# Mutating an antibody Fv against the quinol monooxygenase YgiN

The target was YgiN, a quinol monooxygenase from Bacteroidota, and the sequence used may cover just one domain of it.

Target sequence: MKAVKVTYTVAREFAEKNNQNIQAFLEEVKAIGDHGMRYHVFLAEDGKTFTHLSIYNNDASQKRFLALKTFLTFQQQRDENLESEPRIEALNLLHTSHAVFN

Starting Fv: VH: QVQLVQSGAEVKKPGSSVKVSCKASGGSLTYYLLGWVRQAPGQGLEWVGSVILVLRLTNYARKFQGRVTITADKSSNIAYMELTSLRFEDTAVYYCARGPNPFFPRLRRRRNDDAFVWGQGTTVTVSS VL: QSALTQPPSASGSPGQSVTISCTGTYNNFRGFDYVSWYQQHAGKVPKLMIFEVSKRASGVPDRFSGSKSGNTASLTVSGLQAEDEADYYCSSYDYSEMLNVFGGGTKLTVL

Structure prediction before any mutation:
């Protein structure tokens, strides 16, 4: 089981497009029916700082997500509109109140 | 500027294993792709596999699947490639290389860090 | 087997231009411009010439240029000199295999 946290800030005028691009790649995740991932995106009160928390049951699930056409498109457009470098952290799942995967 | 220094030449028997090290200095491995490339005598360049430390993501070329293990230690800035069940055709020069993260390509771009930097190579000879 | 296809050889006379092609798939060339070109003289380590399709590495002369159109990247060497005789490899990232790949190499002969 693998977890990654990514935090970044985009230019304010790009924030809505960034949200739309996130919706698009999450729709692709739903369409392929892959249950080996849990993906949450949070928006800070400034309206332009995003945190992605992703959990994968294994390497194969993570690779399948990273290869999504819509996700790669999201990354390309986000990277053109960053105010600062993304912070990326690999995390260890320590405790859960409920099972992450069924 | 990052430099990659590899461990010395090795002579091995068929069926044995080799572990080659690659130490980075003057720069971090964490946000980059760290890969291994080999070249057999008179042959072209081929990728063996890679690791992206920040994503904990490791990939191996199909011809090496099951025989190769690539690891790296963030704290020591050392990467390793271990190749097992050695065959005569594994005789080659093995290079480590650090290059851009294909999933975060703009990370560190402000410093123009997208080029691959190569180690000096490690000759592995498999003979009886 | 190589995911990138290069011609096995190319040639030109001193002062001429030669273009070496590198053809891949959508997964090699989608969205990210990682195409690199390496020069290798016999018995030497490979030297990076071009990265990100068209950027010259430090110390590489202007007569080396790179471009991409669709699934084909090109290295052009203009004003050929005897020292340009070498093997040339393209490289990119294959998003389906999750791994960098090399072309098979092109032996450039200066006539």
């Amino acid at each position: 089981m693998k977890a990654v946290k990514v935090t970044y800030t985009v230019a304010r005028e790009f924030a809505e497009k960034n949200n739309q691009n996130i919706q698009a790649f999450l729709e692709e995740v739903k369409a392929i029916g892959d249950h080996g991932m849990r993906y949450h995106v949070f928006l800070a009160e400034d309206g332009k700082t995003f945190t992605h928390l992703s959990i994968y049951n294994n390497d194969a699930s993570q690779k399948r997500f990273l290869a999504l056409k819509t996700f790669l498109t999201f990354q390309q457009q986000r990277d053109e509109n960053l105010e600062s470098e993304p912070r990326i952290e690999a995390l260890n799942l320590l405790h859960t109140s409920h099972a992450v995967f069924n | 500027q990052v430099q990659l220094v590899q461990s010395g030449a090795e002579v091995k028997k068929p069926g044995s294993s080799v572990k080659v090290s690659c130490k980075a200095s003057g720069g971090s491995l964490t946000y980059y792709l760290l890969g291994w490339v080999r070249q057999a005598p008179g042959q072209g360049l081929e990728w063996v596999g890679s690791v992206i430390l920040v994503l904990r993501l490791t990939n191996y070329a199909r011809k090496f699947q099951g025989r190769v293990t690539i690891t790296a230690d963030k704290s020591s800035n050392i990467a390793y490639m271990e190749l097992t069940s050695l065959r005569f055709e594994d005789t080659a020069v093995y290079y480590c290389a650090r290059g851009p993260n294909p999933f975060f390509p703009r990370l560190r771009r402000r410093r123009n860090d997208d080029a691959f930097v190569w180690g000096q190579g490690t000759t592995v000879t498999v003979s009886s | 087997q190589s995911a990138l296809t290069q011609p096995p050889s190319a040639s030109g006379s001193p002062g001429q231009s030669v273009t070496i092609s590198c053809t891949g798939t959508y997964n090699n060339f989608r969205g990210f411009d990682y195409v690199s070109w390496y020069q290798q003289h016999a018995g030497k380590v490979p030297k990076l010439m071009i990265f990100e399709v068209s950027k010259r590495a430090s110390g590489v002369p202007d007569r080396f240029s790179g471009s991409k159109s669709g699934n084909t990247a090109s290295l052009t060497v203009s004003g050929l000199q005897a020292e340009d005789e070498a093997d040339y490899y393209c490289s990119s990232y294959d998003y389906s295999e999750m791994l960098n790949v090399f072309g098979g190499g092109t032996k450039l002969t200066v006539l």

The site combined a helical stretch from Q62 to D79, strand residues including K2, V4, I88 and A90, and loop residues including L82, E85 and P86. Antibody residues carry HC (heavy chain) or LC (light chain), while unprefixed residues belong to the target. Numbering is sequential along each chain.

All structures and binding effects here were computed, and none was measured. Each mutant was compared with the parent sequence, meaning the best design up to that point.

## 1. HC V54M and LC F32Y

When introduced together, HC V54M and LC F32Y had no clear effect on predicted binding. The methionine lay against I88, as the valine had. LC Y32 gave up the phenylalanine's contact with L72 to pack against Q75 and Q76, hydrogen bonding to D79 and the Q75 backbone. These polar contacts brought no net gain, and neither mutation was kept.

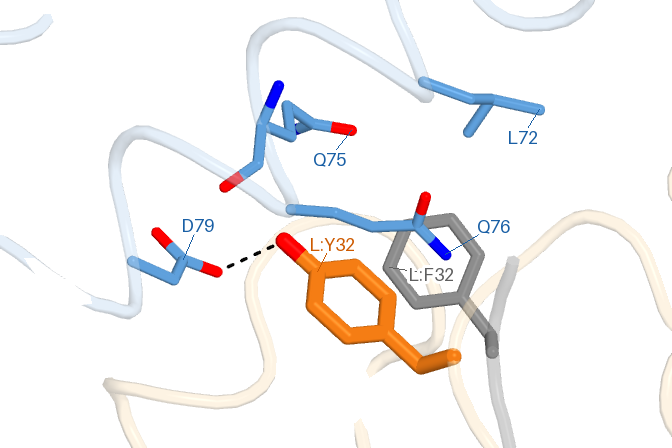
LC F32Y near target L72, Q75, Q76 and D79, with the old side chain gray, the new one orange and target residues blue. Only one of the repeated predictions is pictured each time, with dashes for its possible hydrogen bonds; only those that persist from model to model count as bonds in the text.

## 2. LC M98L

Carrying LC M98L, the Fv was predicted to bind better than the parent sequence. In CDR-L3, the methionine had touched K63, L66 and A67, whereas leucine touched only K63. However, HC L57 gained packing against L66, and HC F103 against Q75. The shorter, less flexible side chain may have let its neighbors settle onto the helix, despite some lost hydrogen bonds. This became the parent sequence.

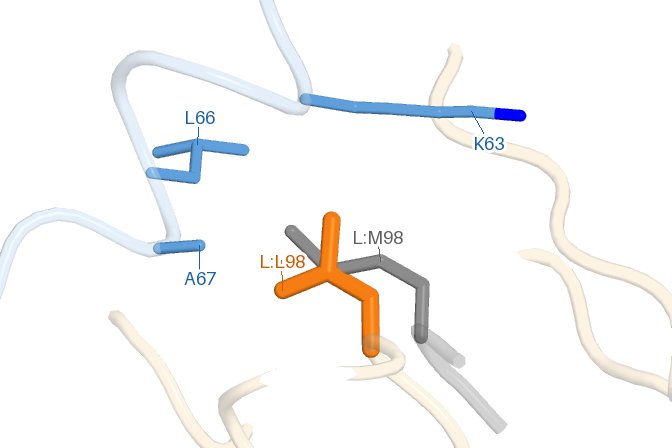
LC M98L beside target K63, L66 and A67.

## 3. HC T58I and HC F103Y

Scoring HC T58I with HC F103Y suggested unchanged binding. HC 58 bonded to K63 through its backbone, which isoleucine could do equally well. The tyrosine reproduced the phenylalanine's packing on L66 and Q75 and its backbone bonds to Q75 and R78. The parent sequence stayed.

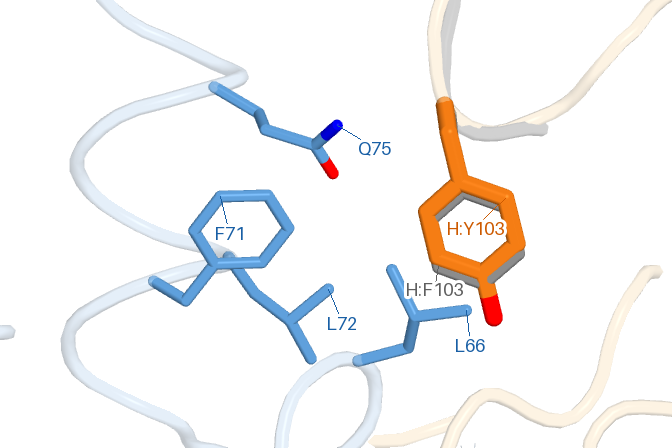
HC F103Y among target L66, F71, L72 and Q75.

## 4. HC Y31N and LC F29V

Our calculations indicated that HC Y31N with LC F29V was neutral toward complex formation. The asparagine only grazed I88, where the tyrosine had packed, and LC 29 had no stable contact before or after. Both rings seemed dispensable, but the pair was not adopted.

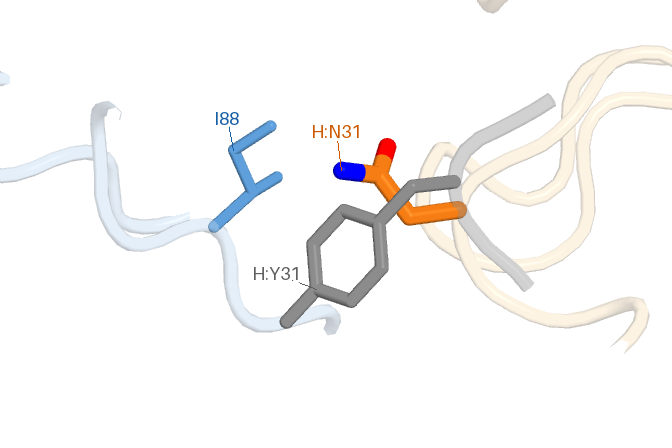
HC Y31N next to target I88.

## 5. LC D33L and LC Y95R

Introducing LC D33L and LC Y95R impaired predicted binding. Leucine could not replace the aspartate's hydrogen bond to Q76. The arginine still rested on L72 and added a bond to the L66 backbone, but HC L57 lost L66 and HC F103 stopped packing on Q75. The missing Q76 bond or a charge beside hydrophobic residues could have been responsible, and both mutations were dropped.

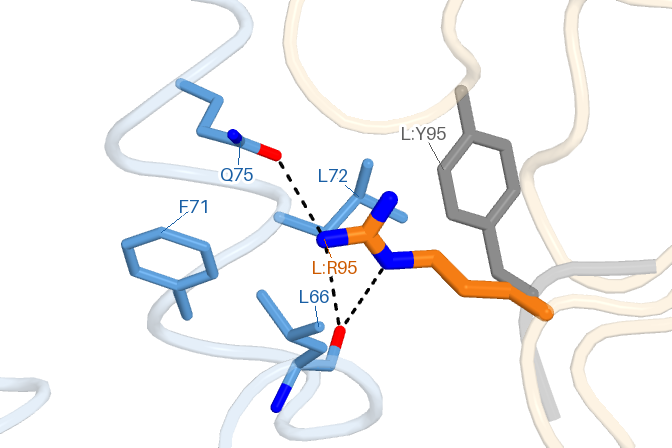
LC Y95R near target L66, F71, L72 and Q75.

## 6. HC N59E, HC F103N, LC R30T and LC Y95V

With HC N59E, HC F103N, LC R30T and LC Y95V, the Fv fell behind the parent sequence in modelled binding. HC E59 formed a salt bridge with K63, and LC V95 still touched L72. But HC N103 lost the ring's packing on L66 and Q75, LC T30 lost the arginine's Q76 contact and D79 salt bridge, and the pose shifted. Those losses probably outweighed the new ion pair, and the mutant was discarded.

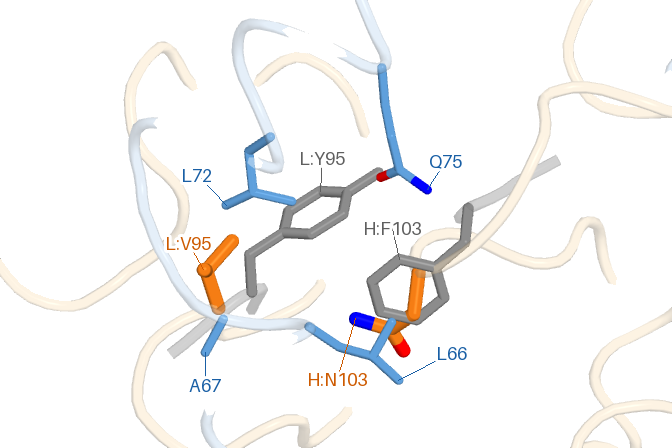
HC F103N and LC Y95V with target L66, A67, L72 and Q75.

## 7. HC L57T, HC N59I, HC F103L and LC F29G

Scoring HC L57T, HC N59I, HC F103L and LC F29G together suggested poorer binding. HC T57 hydrogen bonded to K2 and Q62 but no longer covered L66, and HC L103 retained only a backbone bond to Q75. HC I59 hardly reached K63, while LC 29 remained out of contact. Uncovering L66 from both sides was a plausible cause. Nothing was carried forward.

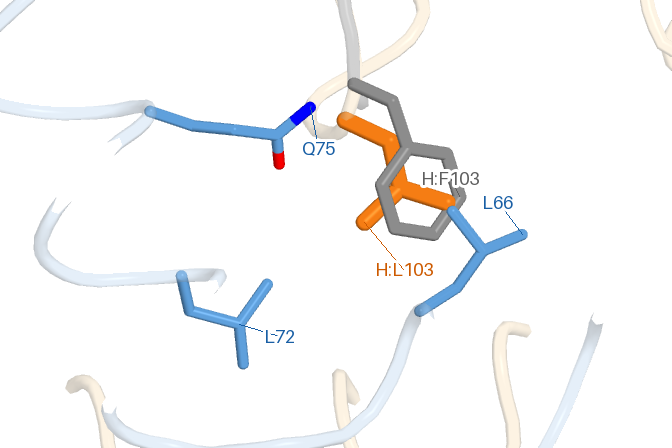
HC F103L facing target L66, L72 and Q75.

## 8. HC F103L and LC Y95F

Our calculations indicated that HC F103L with LC Y95F disfavored complex formation. LC F95 packed on L72 just as the tyrosine had. HC L103 again lacked the ring's packing on L66 and Q75, and HC L57 slipped off L66 too. This hinted that hydrophobicity alone was insufficient at HC 103. The parent sequence was retained.

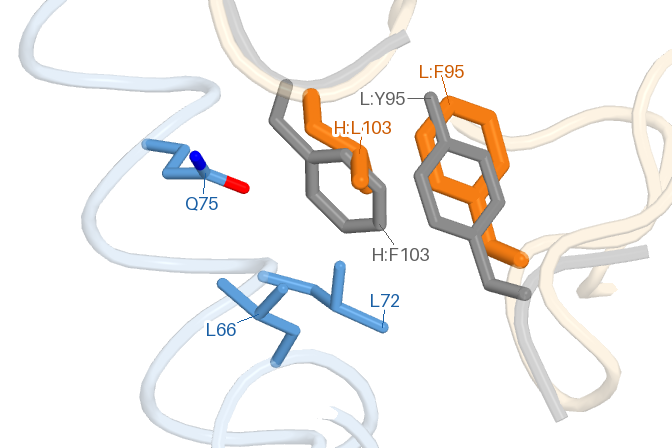
HC F103L and LC Y95F around target L66, L72 and Q75.

## 9. HC L57K and LC L98M

When introduced together, HC L57K and LC L98M severely impaired predicted binding. The complex could not be modelled reliably, so no new contacts could be read. Because LC L98M restored the starting residue, this rejected mutant differed from the starting Fv only by HC L57K. A lysine replacing the leucine on K63 and L66 probably lost hydrophobic packing and met repulsion from K2 and K63.

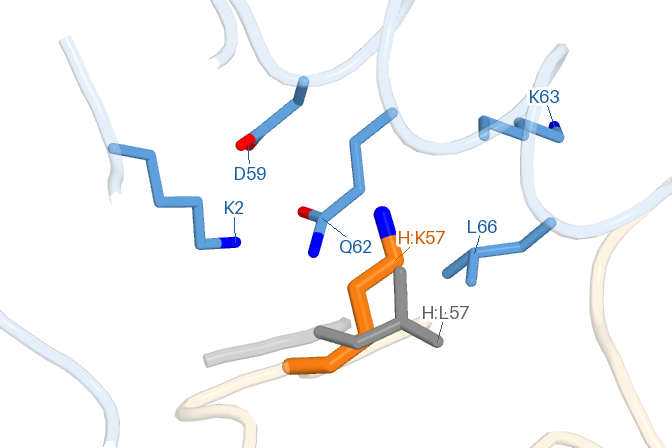
HC L57K with target K2, D59, Q62, K63 and L66.

## 10. HC F103Y and HC F104L

Carrying HC F103Y and HC F104L, the Fv surpassed the parent sequence in predicted binding. HC Y103 kept a ring on L66. HC 104 moved from V6, R78 and I88 to P86 and I88, while HC P105 gained P86, HC L107 gained E85 and HC L55 gained I88. The smaller leucine may have reseated CDR-H3 against the target loop. HC F103Y had looked neutral in mutant 3, but neither mutation was tested alone. Both entered the parent sequence.

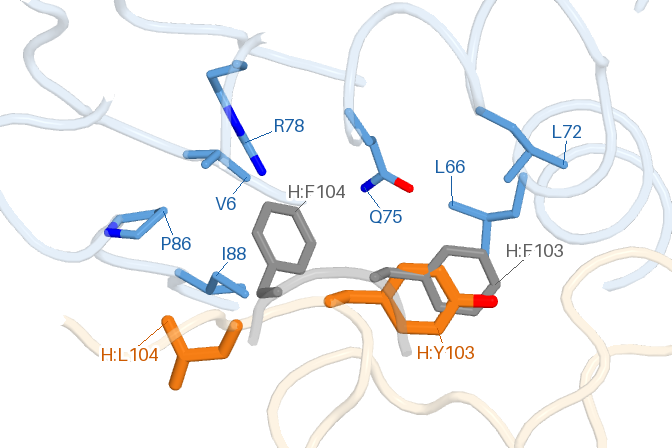
HC F103Y and HC F104L with target V6, L66, Q75, R78, P86 and I88.

## 11. LC Y95F

Scoring LC Y95F alone suggested no change in binding, and it was not kept. Either ring packed on L72, so the hydroxyl appeared unnecessary. Although the background had changed, this pointed to HC F103L as the likelier problem in mutant 8.

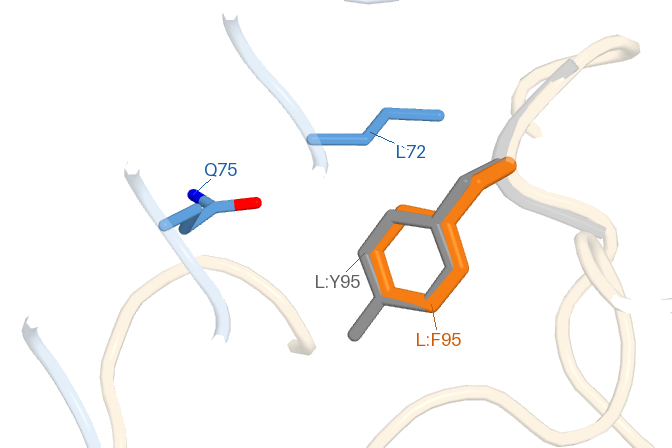
LC Y95F beside target L72 and Q75.

## 12. HC Y31N, HC L107S, LC G31L and LC Y34F

Our calculations indicated that HC Y31N, HC L107S, LC G31L and LC Y34F together favored complex formation. The mutated residues' contacts did not explain this. HC S107 surrendered the leucine's contacts with L82, S84 and E85, HC 31 still only brushed I88, and neither LC position engaged the target.

The gains appeared in CDR-H2, where HC V54 paired backbone to backbone with A90, HC R56 bonded to the L91 backbone and HC N59 bonded to K63. The effect may therefore have been indirect. All four mutations joined the parent sequence.

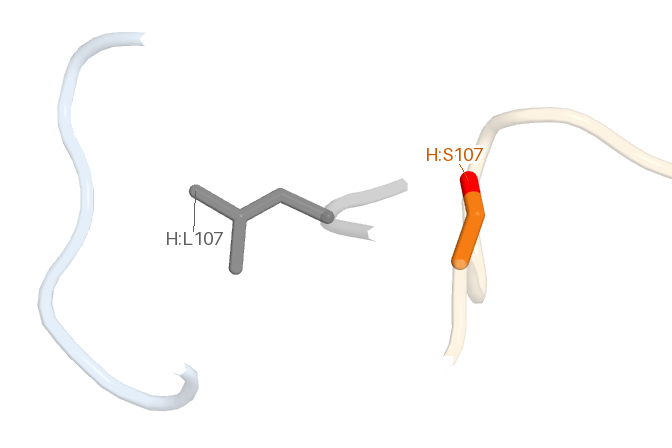
HC L107S, with the old binder overlaid on the new pose and no target residue close enough to draw.

## 13. HC Y103I, HC L104F, LC F29L and LC R30Y

Introducing HC Y103I, HC L104F, LC F29L and LC R30Y sharply weakened predicted binding. HC I103 made backbone bonds but left L66, although HC F104 reached V6 and R78 again. LC F29 had by now settled on K69 and L72, and LC R30 had held L72, Q75 and Q76, but neither replacement made a lasting contact. The pose shifted, probably because so much hold on the helices was lost, and the mutant was set aside.

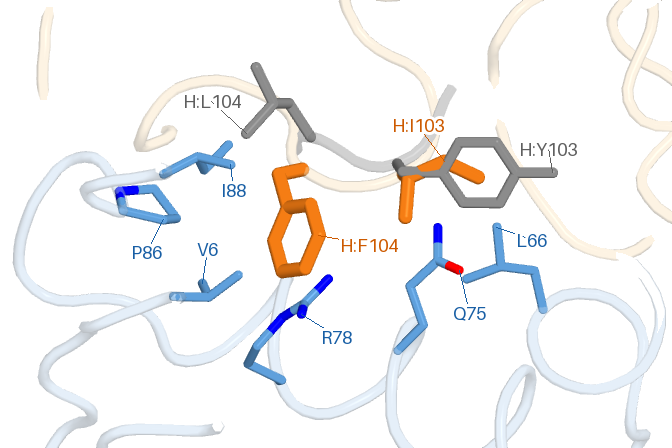
HC Y103I and HC L104F among target V6, L66, Q75, R78, P86 and I88.

## 14. HC P105H

With HC P105H, the Fv was expected to bind less well than the parent sequence. Proline had nestled against D79, L82, E85 and P86, whereas histidine contacted only D79, through packing and a backbone bond. Proline's compact ring probably suited this hollow and also stiffened CDR-H3, and it stayed.

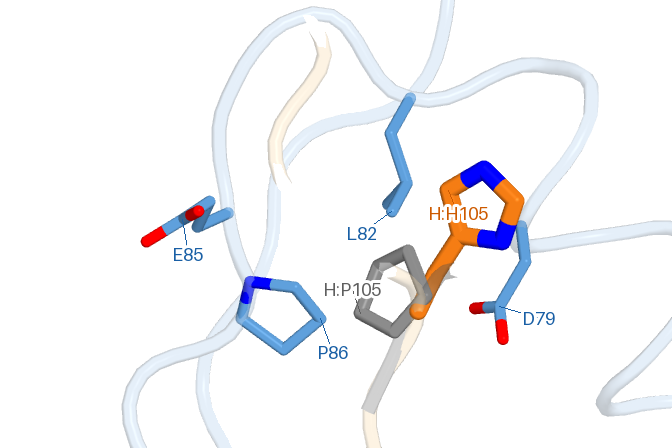
HC P105H against target D79, L82, E85 and P86.

## 15. HC L55D, HC L57Q, HC R110S and LC L98F

Scoring HC L55D, HC L57Q, HC R110S and LC L98F suggested much poorer binding. HC D55 lost the leucine's packing on V4 and I88, HC Q57 merely skimmed K2, K63 and L66, and HC S110 lost the salt bridge to E85. LC F98 traded L66 for A67, and HC R56 came away from K2 and A90. Polar residues probably suited the hydrophobic surface under CDR-H2 poorly, though no single mutation could be blamed. None was kept.

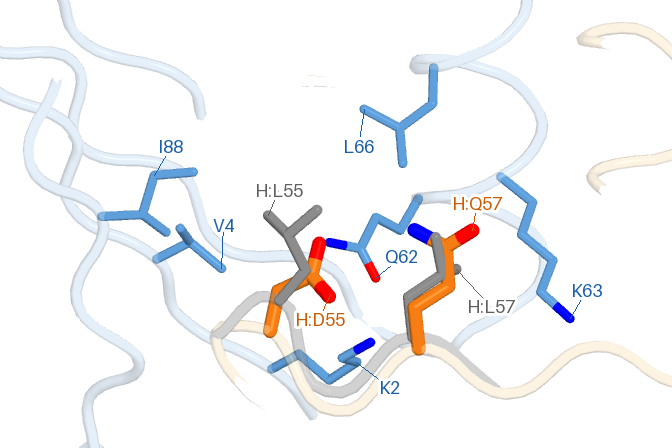
HC L55D and HC L57Q with target K2, V4, Q62, K63, L66 and I88.

## 16. LC F29T

Our calculations indicated that LC F29T was neutral toward complex formation, so the parent sequence stood. Threonine lost the ring's packing on K69 and L72, and the HC V54 bond to A90 disappeared. Apparently neither interaction was essential.

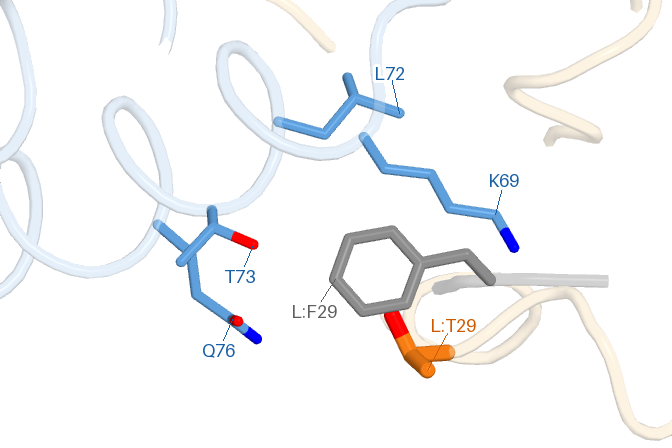
LC F29T near target K69, L72, T73 and Q76.

## What this target wants from a binder

Mutant 12 was the best overall, with a confidently modelled interface and far better predicted binding than the starting Fv. It carried HC Y31N, HC F103Y, HC F104L, HC L107S, LC G31L, LC Y34F and LC M98L.

Final Fv: VH: QVQLVQSGAEVKKPGSSVKVSCKASGGSLTNYLLGWVRQAPGQGLEWVGSVILVLRLTNYARKFQGRVTITADKSSNIAYMELTSLRFEDTAVYYCARGPNPYLPRSRRRRNDDAFVWGQGTTVTVSS VL: QSALTQPPSASGSPGQSVTISCTGTYNNFRLFDFVSWYQQHAGKVPKLMIFEVSKRASGVPDRFSGSKSGNTASLTVSGLQAEDEADYYCSSYDYSELLNVFGGGTKLTVL

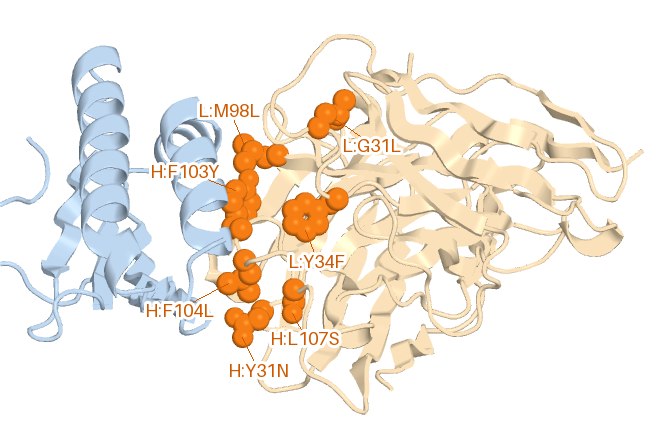
The final complex, with the target pale blue, the binder pale orange and side chains differing from the start as orange spheres.

The predictions favored hydrophobic cover for V4, I88 and L66, supplied by leucines at HC 55 and HC 57 and an aromatic ring at HC 103. They preferred leucine to methionine at LC 98 and proline to histidine at HC 105, with the intervening CDR-H3 position, HC 104, holding a leucine against P86 and I88. Either tyrosine or phenylalanine served at LC 95, on L72.

Around this core, the best model placed arginines at HC 56 (toward L91 and N92), HC 110 (toward E85) and LC 30 (toward L72, Q75 and Q76), although none was tested alone. HC 31 and LC 29 looked tolerant of smaller residues.

The predictions argued against lysine at HC 57 and, from combined mutants, against polar residues at HC 55 or HC 57 and removing the ring at HC 103. New hydrogen bonds or salt bridges generally did not make up for leaving L66 uncovered.